# A minibinder for a helical surface of a mannosaminyltransferase

The surface covered by the binder was largely helical and hydrophobic, with aliphatic and aromatic side chains interspersed with a few arginines and lysines. It belonged to N-acetylglucosaminyldiphosphoundecaprenol N-acetyl-beta-D-mannosaminyltransferase, and the binder was an 84-residue minibinder. All structures and binding effects described here were computed, not measured.

Target sequence: MKSQFFGLNFRGLNLKDVLTLSEEIKFIVTVNAEFVIEAHKDESFKGIVNDNISTLDGQIPFFFAKRKTDKIIDKISGSDLIFNVVKNASNKHKVFLLGDKPEHNAKAVEVAKSQYGCNCYGYSPEFEPFPFSMQTNKKICDEIEQVRPTYLFVAFGAKKQEFWIQEHLEFLEKTGVKWVVGCGGSISFLSGNVKRAPKIAQRVGLESVFRLLQEPKLFRFVRILKSFAFFKYVFK

Starting binder: SPYDFSEEEKKLLKKIIRAAKKPSSVFLQFVREAGNISEEKLEKAKEKHQELIEKALDAVQNGGDVEKVAEEFMDWLYENSKYL

The two are predicted to dock like this:
Amino acid sequence: MKSQFFGLNFRGLNLKDVLTLSEEIKFIVTVNAEFVIEAHKDESFKGIVNDNISTLDGQIPFFFAKRKTDKIIDKISGSDLIFNVVKNASNKHKVFLLGDKPEHNAKAVEVAKSQYGCNCYGYSPEFEPFPFSMQTNKKICDEIEQVRPTYLFVAFGAKKQEFWIQEHLEFLEKTGVKWVVGCGGSISFLSGNVKRAPKIAQRVGLESVFRLLQEPKLFRFVRILKSFAFFKYVFK
Amino acid sequence: SPYDFSEEEKKLLKKIIRAAKKPSSVFLQFVREAGNISEEKLEKAKEKHQELIEKALDAVQNGGDVEKVAEEFMDWLYENSKYL
């Protein structure tokens, strides 16, 4: 079942449904305001959003989508997904954390195992501009195949992670992956190296401002400003 | 009260709200540059923006309904995005 918001298809409207495993691999795309903008600039990315399980990520897209439907819908971020899976996955299901900073990845795996009892594994390749070399992709695929995870979280950066997942989706399915998402900075949140905004700040749409205060880098401020182009799509 | 924040939480939330003032002011510059809003309506939007920031800071400090203020801010964004 899908709903259309901002000229895009959203199939991931309820958290319980998004978290439920199925016979076929689920590719979840958490769509924030930036991703709405990018989907309207890039037809390949729009195809990924429209053809897979796209969720409403962030309070602003969620607020405006909620105005357009009588259905009960959920706001679903990469952080919501990683914490829910790590806390609740059966130990017969392996969770694999792919990407982010190596030290954050290793710590996130440790936290998942020690604090939540999760059957968790991880790998973070050294930084390489996207697209990755054949050697790097082979190493990533070998690490995944050795573990054969049920759940895969990919943190290579916005759009890069979604394109990587799309390119490898057949391989992932053959390896036994049932559930995959591009999760951005969520591995760092799980590690404790980057604190998530207070729940109230998340509910009122100030998470990106909180991240800017934690890491006052120019690119974070510029991302907030660029996200204002989203408002052009509110009435589509 | 669901909004009975600790002093540490109040300090952090007020810092976040103050930091949001500049991005939302830039949003109004985009609205102005689009050229579809009257000068009178733009001035009212600026006044409402300042009013909402002050209301949010007061709500955090004094246990007010911060989520209601956030909804009013979202309405402000929605109404002014019509001019884009």

The binder's first helix ran from target L206, V209, F210 and L213 toward F221, L225 and F228. Its third helix reached from target I200 and V204 across F63, F64 and R67 to F231 and F235. Each variant was built on, and compared with, the parent sequence, meaning the best design up to that point.

## K82T

Predicted affinity fell sharply following K82T, and the parent sequence was kept. K82, at the end of helix 3, had rested against target F235, whereas the variant could not be placed reliably on the target. A short, branched threonine may have lacked both the reach of lysine and its preference for a helix.

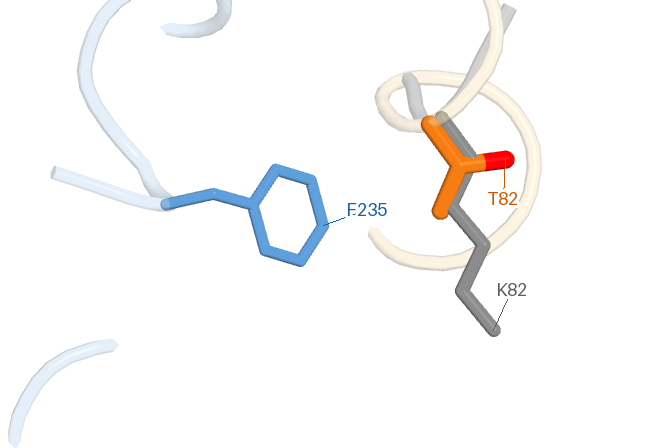
K82T beside target F235, with the old side chain gray, the new one orange and the target in blue. Only one of the repeated predictions is pictured each time, with dashes for its possible hydrogen bonds; the description keeps to bonds found in a majority of the models.

## I16M and V66L

For I16M with V66L, the computed verdict was an improved binder, and both edits were carried forward. In helix 1, M16 kept the isoleucine's contacts with target L206, V209, F210 and L213 and also reached A201. In helix 3, position 66 switched from target I200 to V204, while binder A20 lost target V209. Longer nonpolar side chains plausibly fitted this greasy patch better, though neither edit was tested alone.

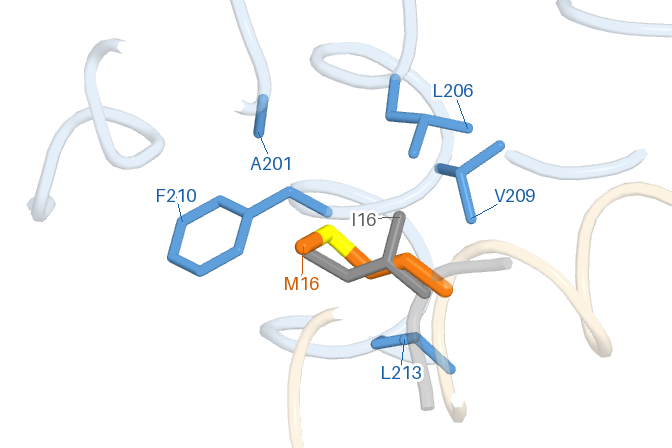
I16M among target A201, L206, V209, F210 and L213.

## V26Y

Introduced into the binder, V26Y improved the predicted affinity and joined the parent sequence. The helix 1 valine had touched target L225 and F228; tyrosine kept L225 and exchanged F228 for F221. Nearby, binder F30 gained target K232 and binder P23 lost target F228. The broad ring probably covered this phenylalanine-rich stretch better than valine could.

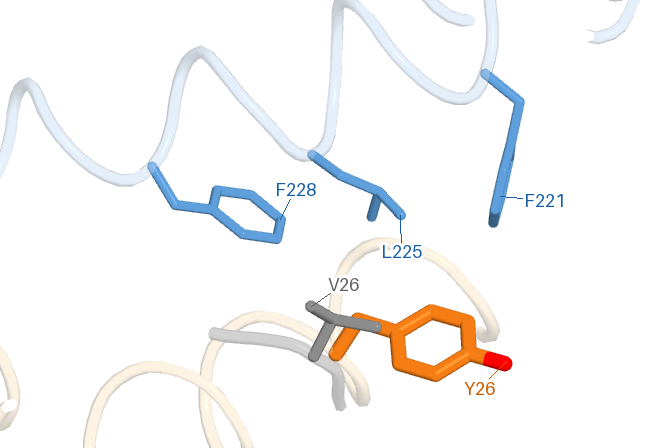
V26Y with target F221, L225 and F228.

## K22W and S81Q

K22W with S81Q was a predicted impairment on this target, and neither edit was kept. In helix 1, W22 settled against target F221, which lysine had only grazed. In helix 3, Q81 added target F235 to the serine's contact with F231. However, binder K82 lost F235, and binder F30 lost target K232. Glutamine may have displaced its neighbour, but the effects of the two edits could not be separated.

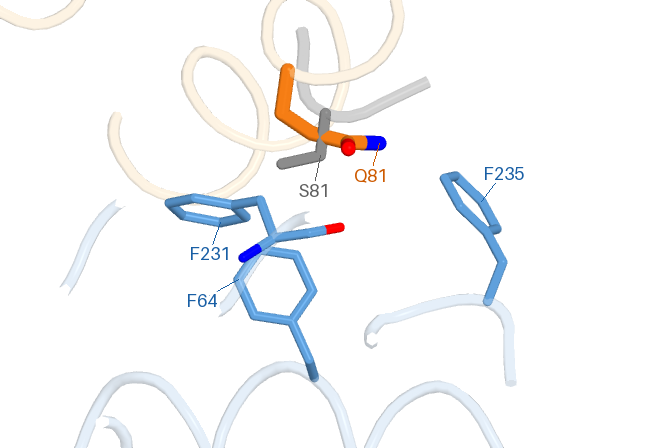
S81Q with target F64, F231 and F235.

## K22V

K22V roughly matched the parent sequence in modelled affinity and was not adopted. Valine lay against target F221 more fully than lysine had, so extra nonpolar contact from this helix 1 position seemed to be worth little.

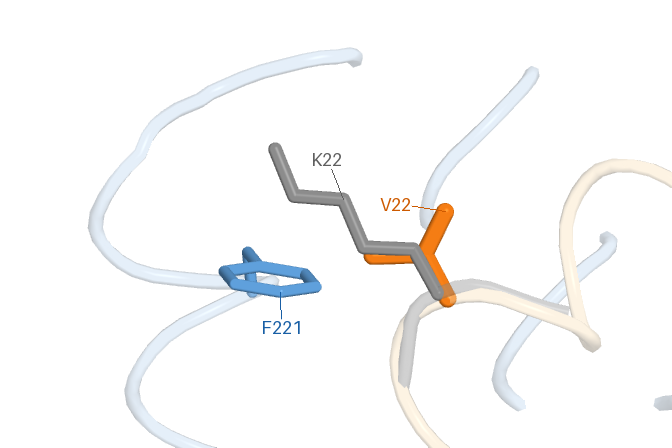
K22V next to target F221.

## Y3Q and I17T

Y3Q with I17T was predicted to make a far worse binder, and the pair was dropped. Y3, in the opening loop, had only brushed target I200, as I17 in helix 1 had brushed target L206, yet the variant had no dependable binding orientation. Such light contacts did not explain the loss. Both edits added polarity and might have weakened the binder's own packing.

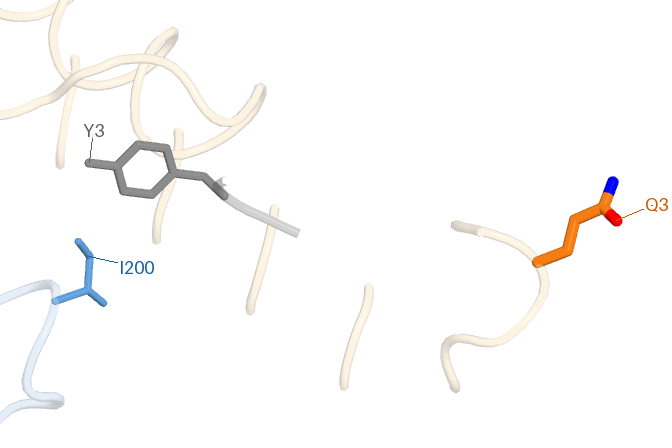
Y3Q near target I200, with the variant laid onto the pose of the parent sequence.

## Y78G and S81L

Following Y78G and S81L, both in helix 3, computed affinity dropped far below that of the parent sequence, which was retained. Y78 had spanned target F64, R67, V234 and F235, whereas glycine scarcely reached F64. L81 kept target F231 and spread onto F64, V234 and F235. Binder L12 gained target F210, but binder K82 again lost F235. Leucine thus covered much of the tyrosine's ground; the missing ring, a glycine-loosened helix or crowding by leucine could each have contributed to the loss.

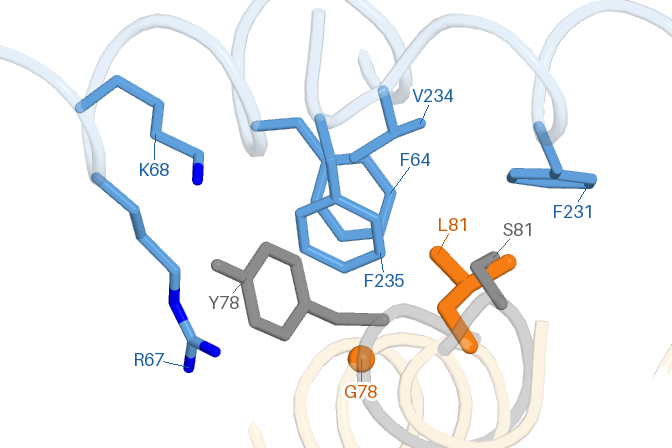
Y78G and S81L with target F64, R67, K68, F231, V234 and F235.

## P23K and L84A

The prediction for P23K with L84A was an impaired binder, so the parent sequence stood. Position 23 in helix 1 shifted from target F221 to I224, and binder Y26 picked up target F228. In the terminal loop, A84 retained target F231 but gave up the leucine's contact with K232. Either a charge among hydrophobic residues or the shortened terminal side chain could have been responsible.

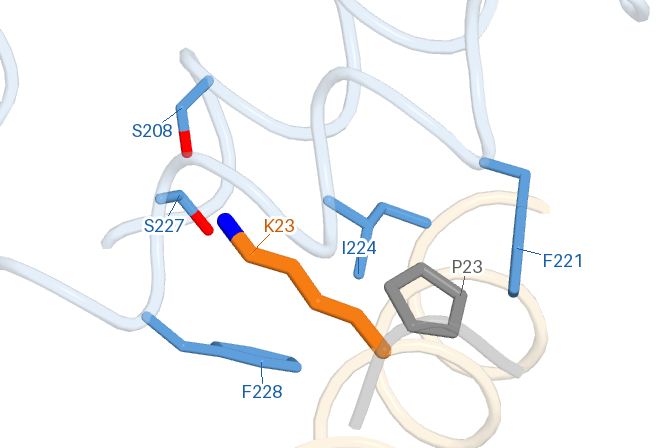
P23K with target S208, F221, I224, S227 and F228.

## F5Y

Placed in the binder's opening loop, F5Y left the expected affinity about the same and was not carried forward. Phenylalanine had leaned on target I200; tyrosine only skimmed it, while binder L12 gained target P198. These small shifts may have offset each other.

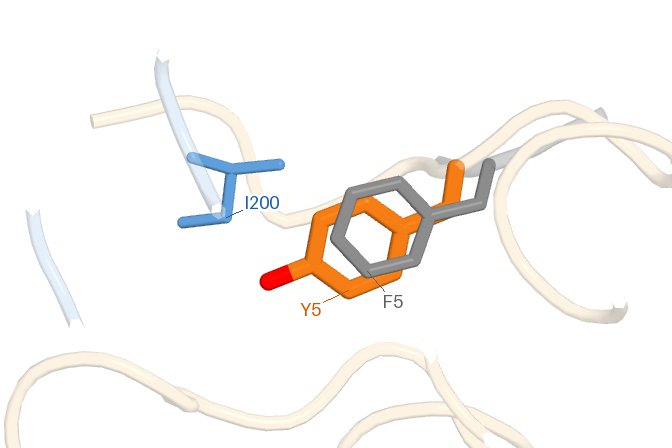
F5Y beside target I200.

## P23G

P23G came out as a predicted loss in binding, and proline stayed. The contact with target F221 gave way to a glancing one with F228. Gains elsewhere did not compensate, although binder L12, L66 and Y78 reached target F210, I200 and K68, respectively. Together with the lysine variant, this suggested that proline's compact, nonpolar ring or its backbone constraint suited this part of helix 1.

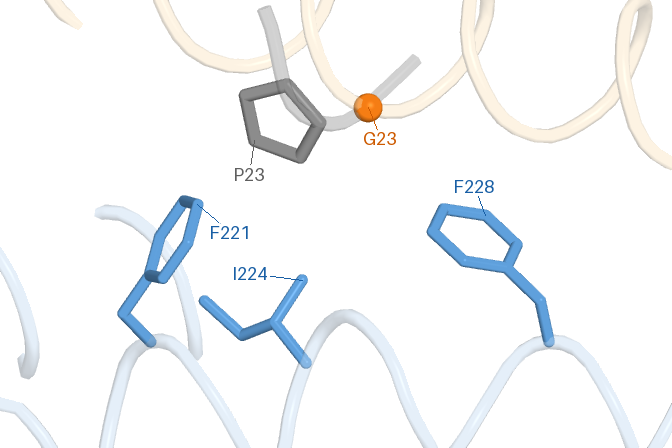
P23G with target F221, I224 and F228.

## K15Q and F27A

K15Q with F27A, both in helix 1, greatly underperformed the parent sequence in predicted binding and was set aside. Q15 touched target L213 just as lysine had. A27 kept target F228 but lost the ring's contact with F231, while binder F30 lost F228 and binder L12 gained target F210. Removing a ring from an aromatic cluster was the likelier cause, although the lost charge was not tested separately.

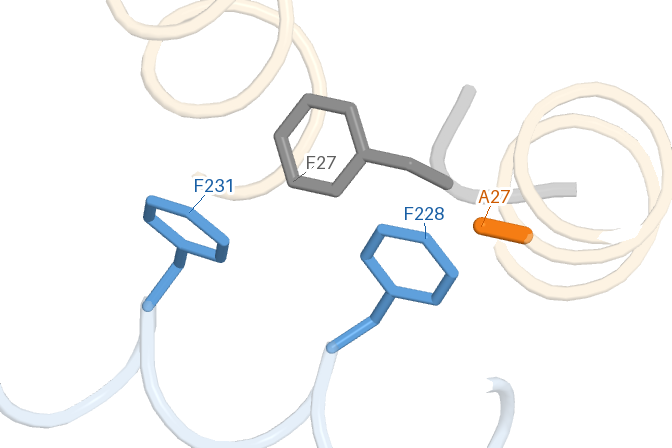
F27A with target F228 and F231.

## A19I and F30M

A19I with F30M was modelled as a better binder and became the parent sequence. Both sat in helix 1, where I19 added target V209 to the alanine's contact with L213, and M30 kept target F228 and K232 while releasing A229. Binder P23 gained target L225 and F228, and binder L12 gained target F210. Fuller packing at 19, a more flexible side chain at 30, or both may have helped seat the helix.

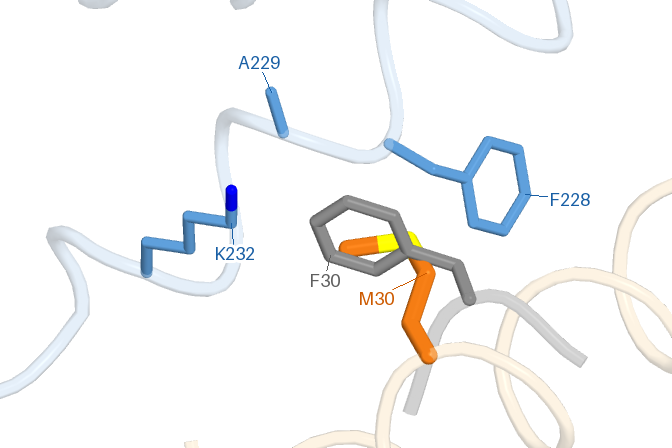
F30M with target F228, A229 and K232.

## K21E and A70G

Modelled affinity decreased following K21E and A70G, and both were discarded. Position 21 in helix 1 made no consistent target contact with either side chain. In helix 3, A70 had sat against target V204, which glycine hardly met. Binder L66 also lost V204, though binder M74 gained target Q59. Losing the methyl group probably loosened this spot, but an effect of the charge reversal could not be excluded.

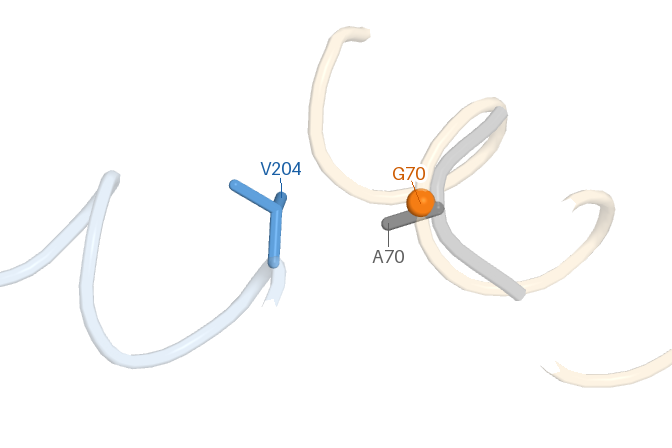
A70G beside target V204.

## A70L

For A70L alone, the computed verdict was a severely impaired binder, and alanine was retained. Leucine still met target V204, and binder S81 gained target F231. However, binder E67 lost target I200, and the distant binder P23 lost target L225 and F228. The bulkier side chain may have wedged helix 3 outward and shifted the whole binder.

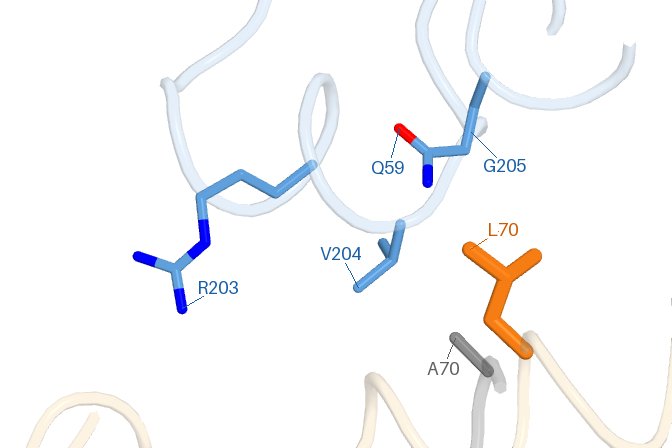
A70L with target Q59, R203, V204 and G205.

## D75E

Introduced into helix 3, D75E roughly conserved the predicted affinity, leaving the parent sequence unchanged. Both acids formed a salt bridge with target R67, and glutamate's added contact with target F63 brought no evident benefit. The flexible arginine could apparently accommodate either length.

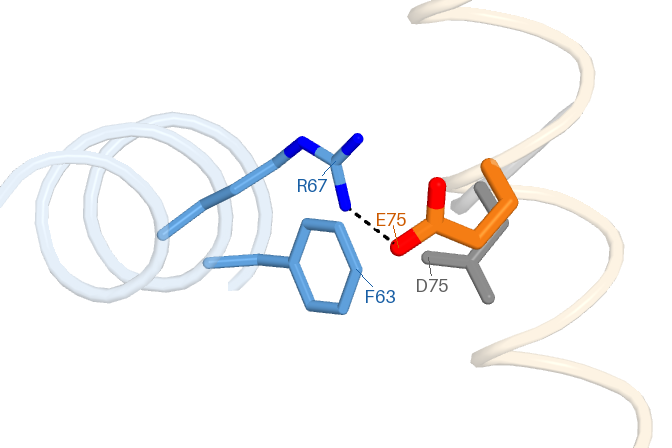
D75E with target F63 and R67.

## The resulting design and the target's preferences

The best design carried I16M, A19I, V26Y, F30M and V66L. It was predicted to bind far better than the starting binder, and its interface was modelled with confidence.

Final binder: SPYDFSEEEKKLLKKMIRIAKKPSSYFLQMVREAGNISEEKLEKAKEKHQELIEKALDAVQNGGDLEKVAEEFMDWLYENSKYL

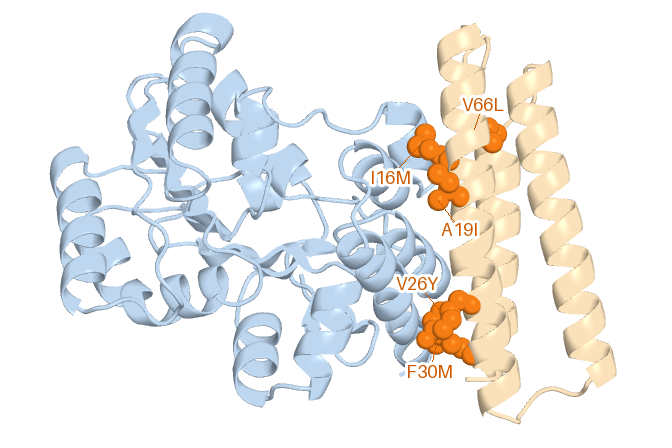
The whole final complex, with the target pale blue, the binder pale orange and the side chains that differ from the start as orange spheres.

Along helix 1, the predictions favored substantial hydrophobic side chains: M16 and I19 against the target patch around V209 and L213, then Y26, F27 and M30 across target L225, F228 and F231. Of these, only Y26 was tested alone. Proline was preferred at 23, while 22 accepted lysine or valine.

Along helix 3, they favored L66 and a small alanine at 70 against target V204, the ring of Y78 between target F64 and F235, and a long lysine at 82 on F235. Binder E67 and D75 paired with target R203 and R67, respectively, with either acid serving at 75.

The predictions argued against bulk at 70, threonine at 82 and glycine at 23. With less certainty, because the edits came in pairs, they also disfavored glycine at 70, removing the rings at 27 or 78, enlarging S81, and making 3 and 17 more polar. Several variants gained contacts and still lost predicted affinity, so a new contact had to be weighed against what the rest of the interface gave up.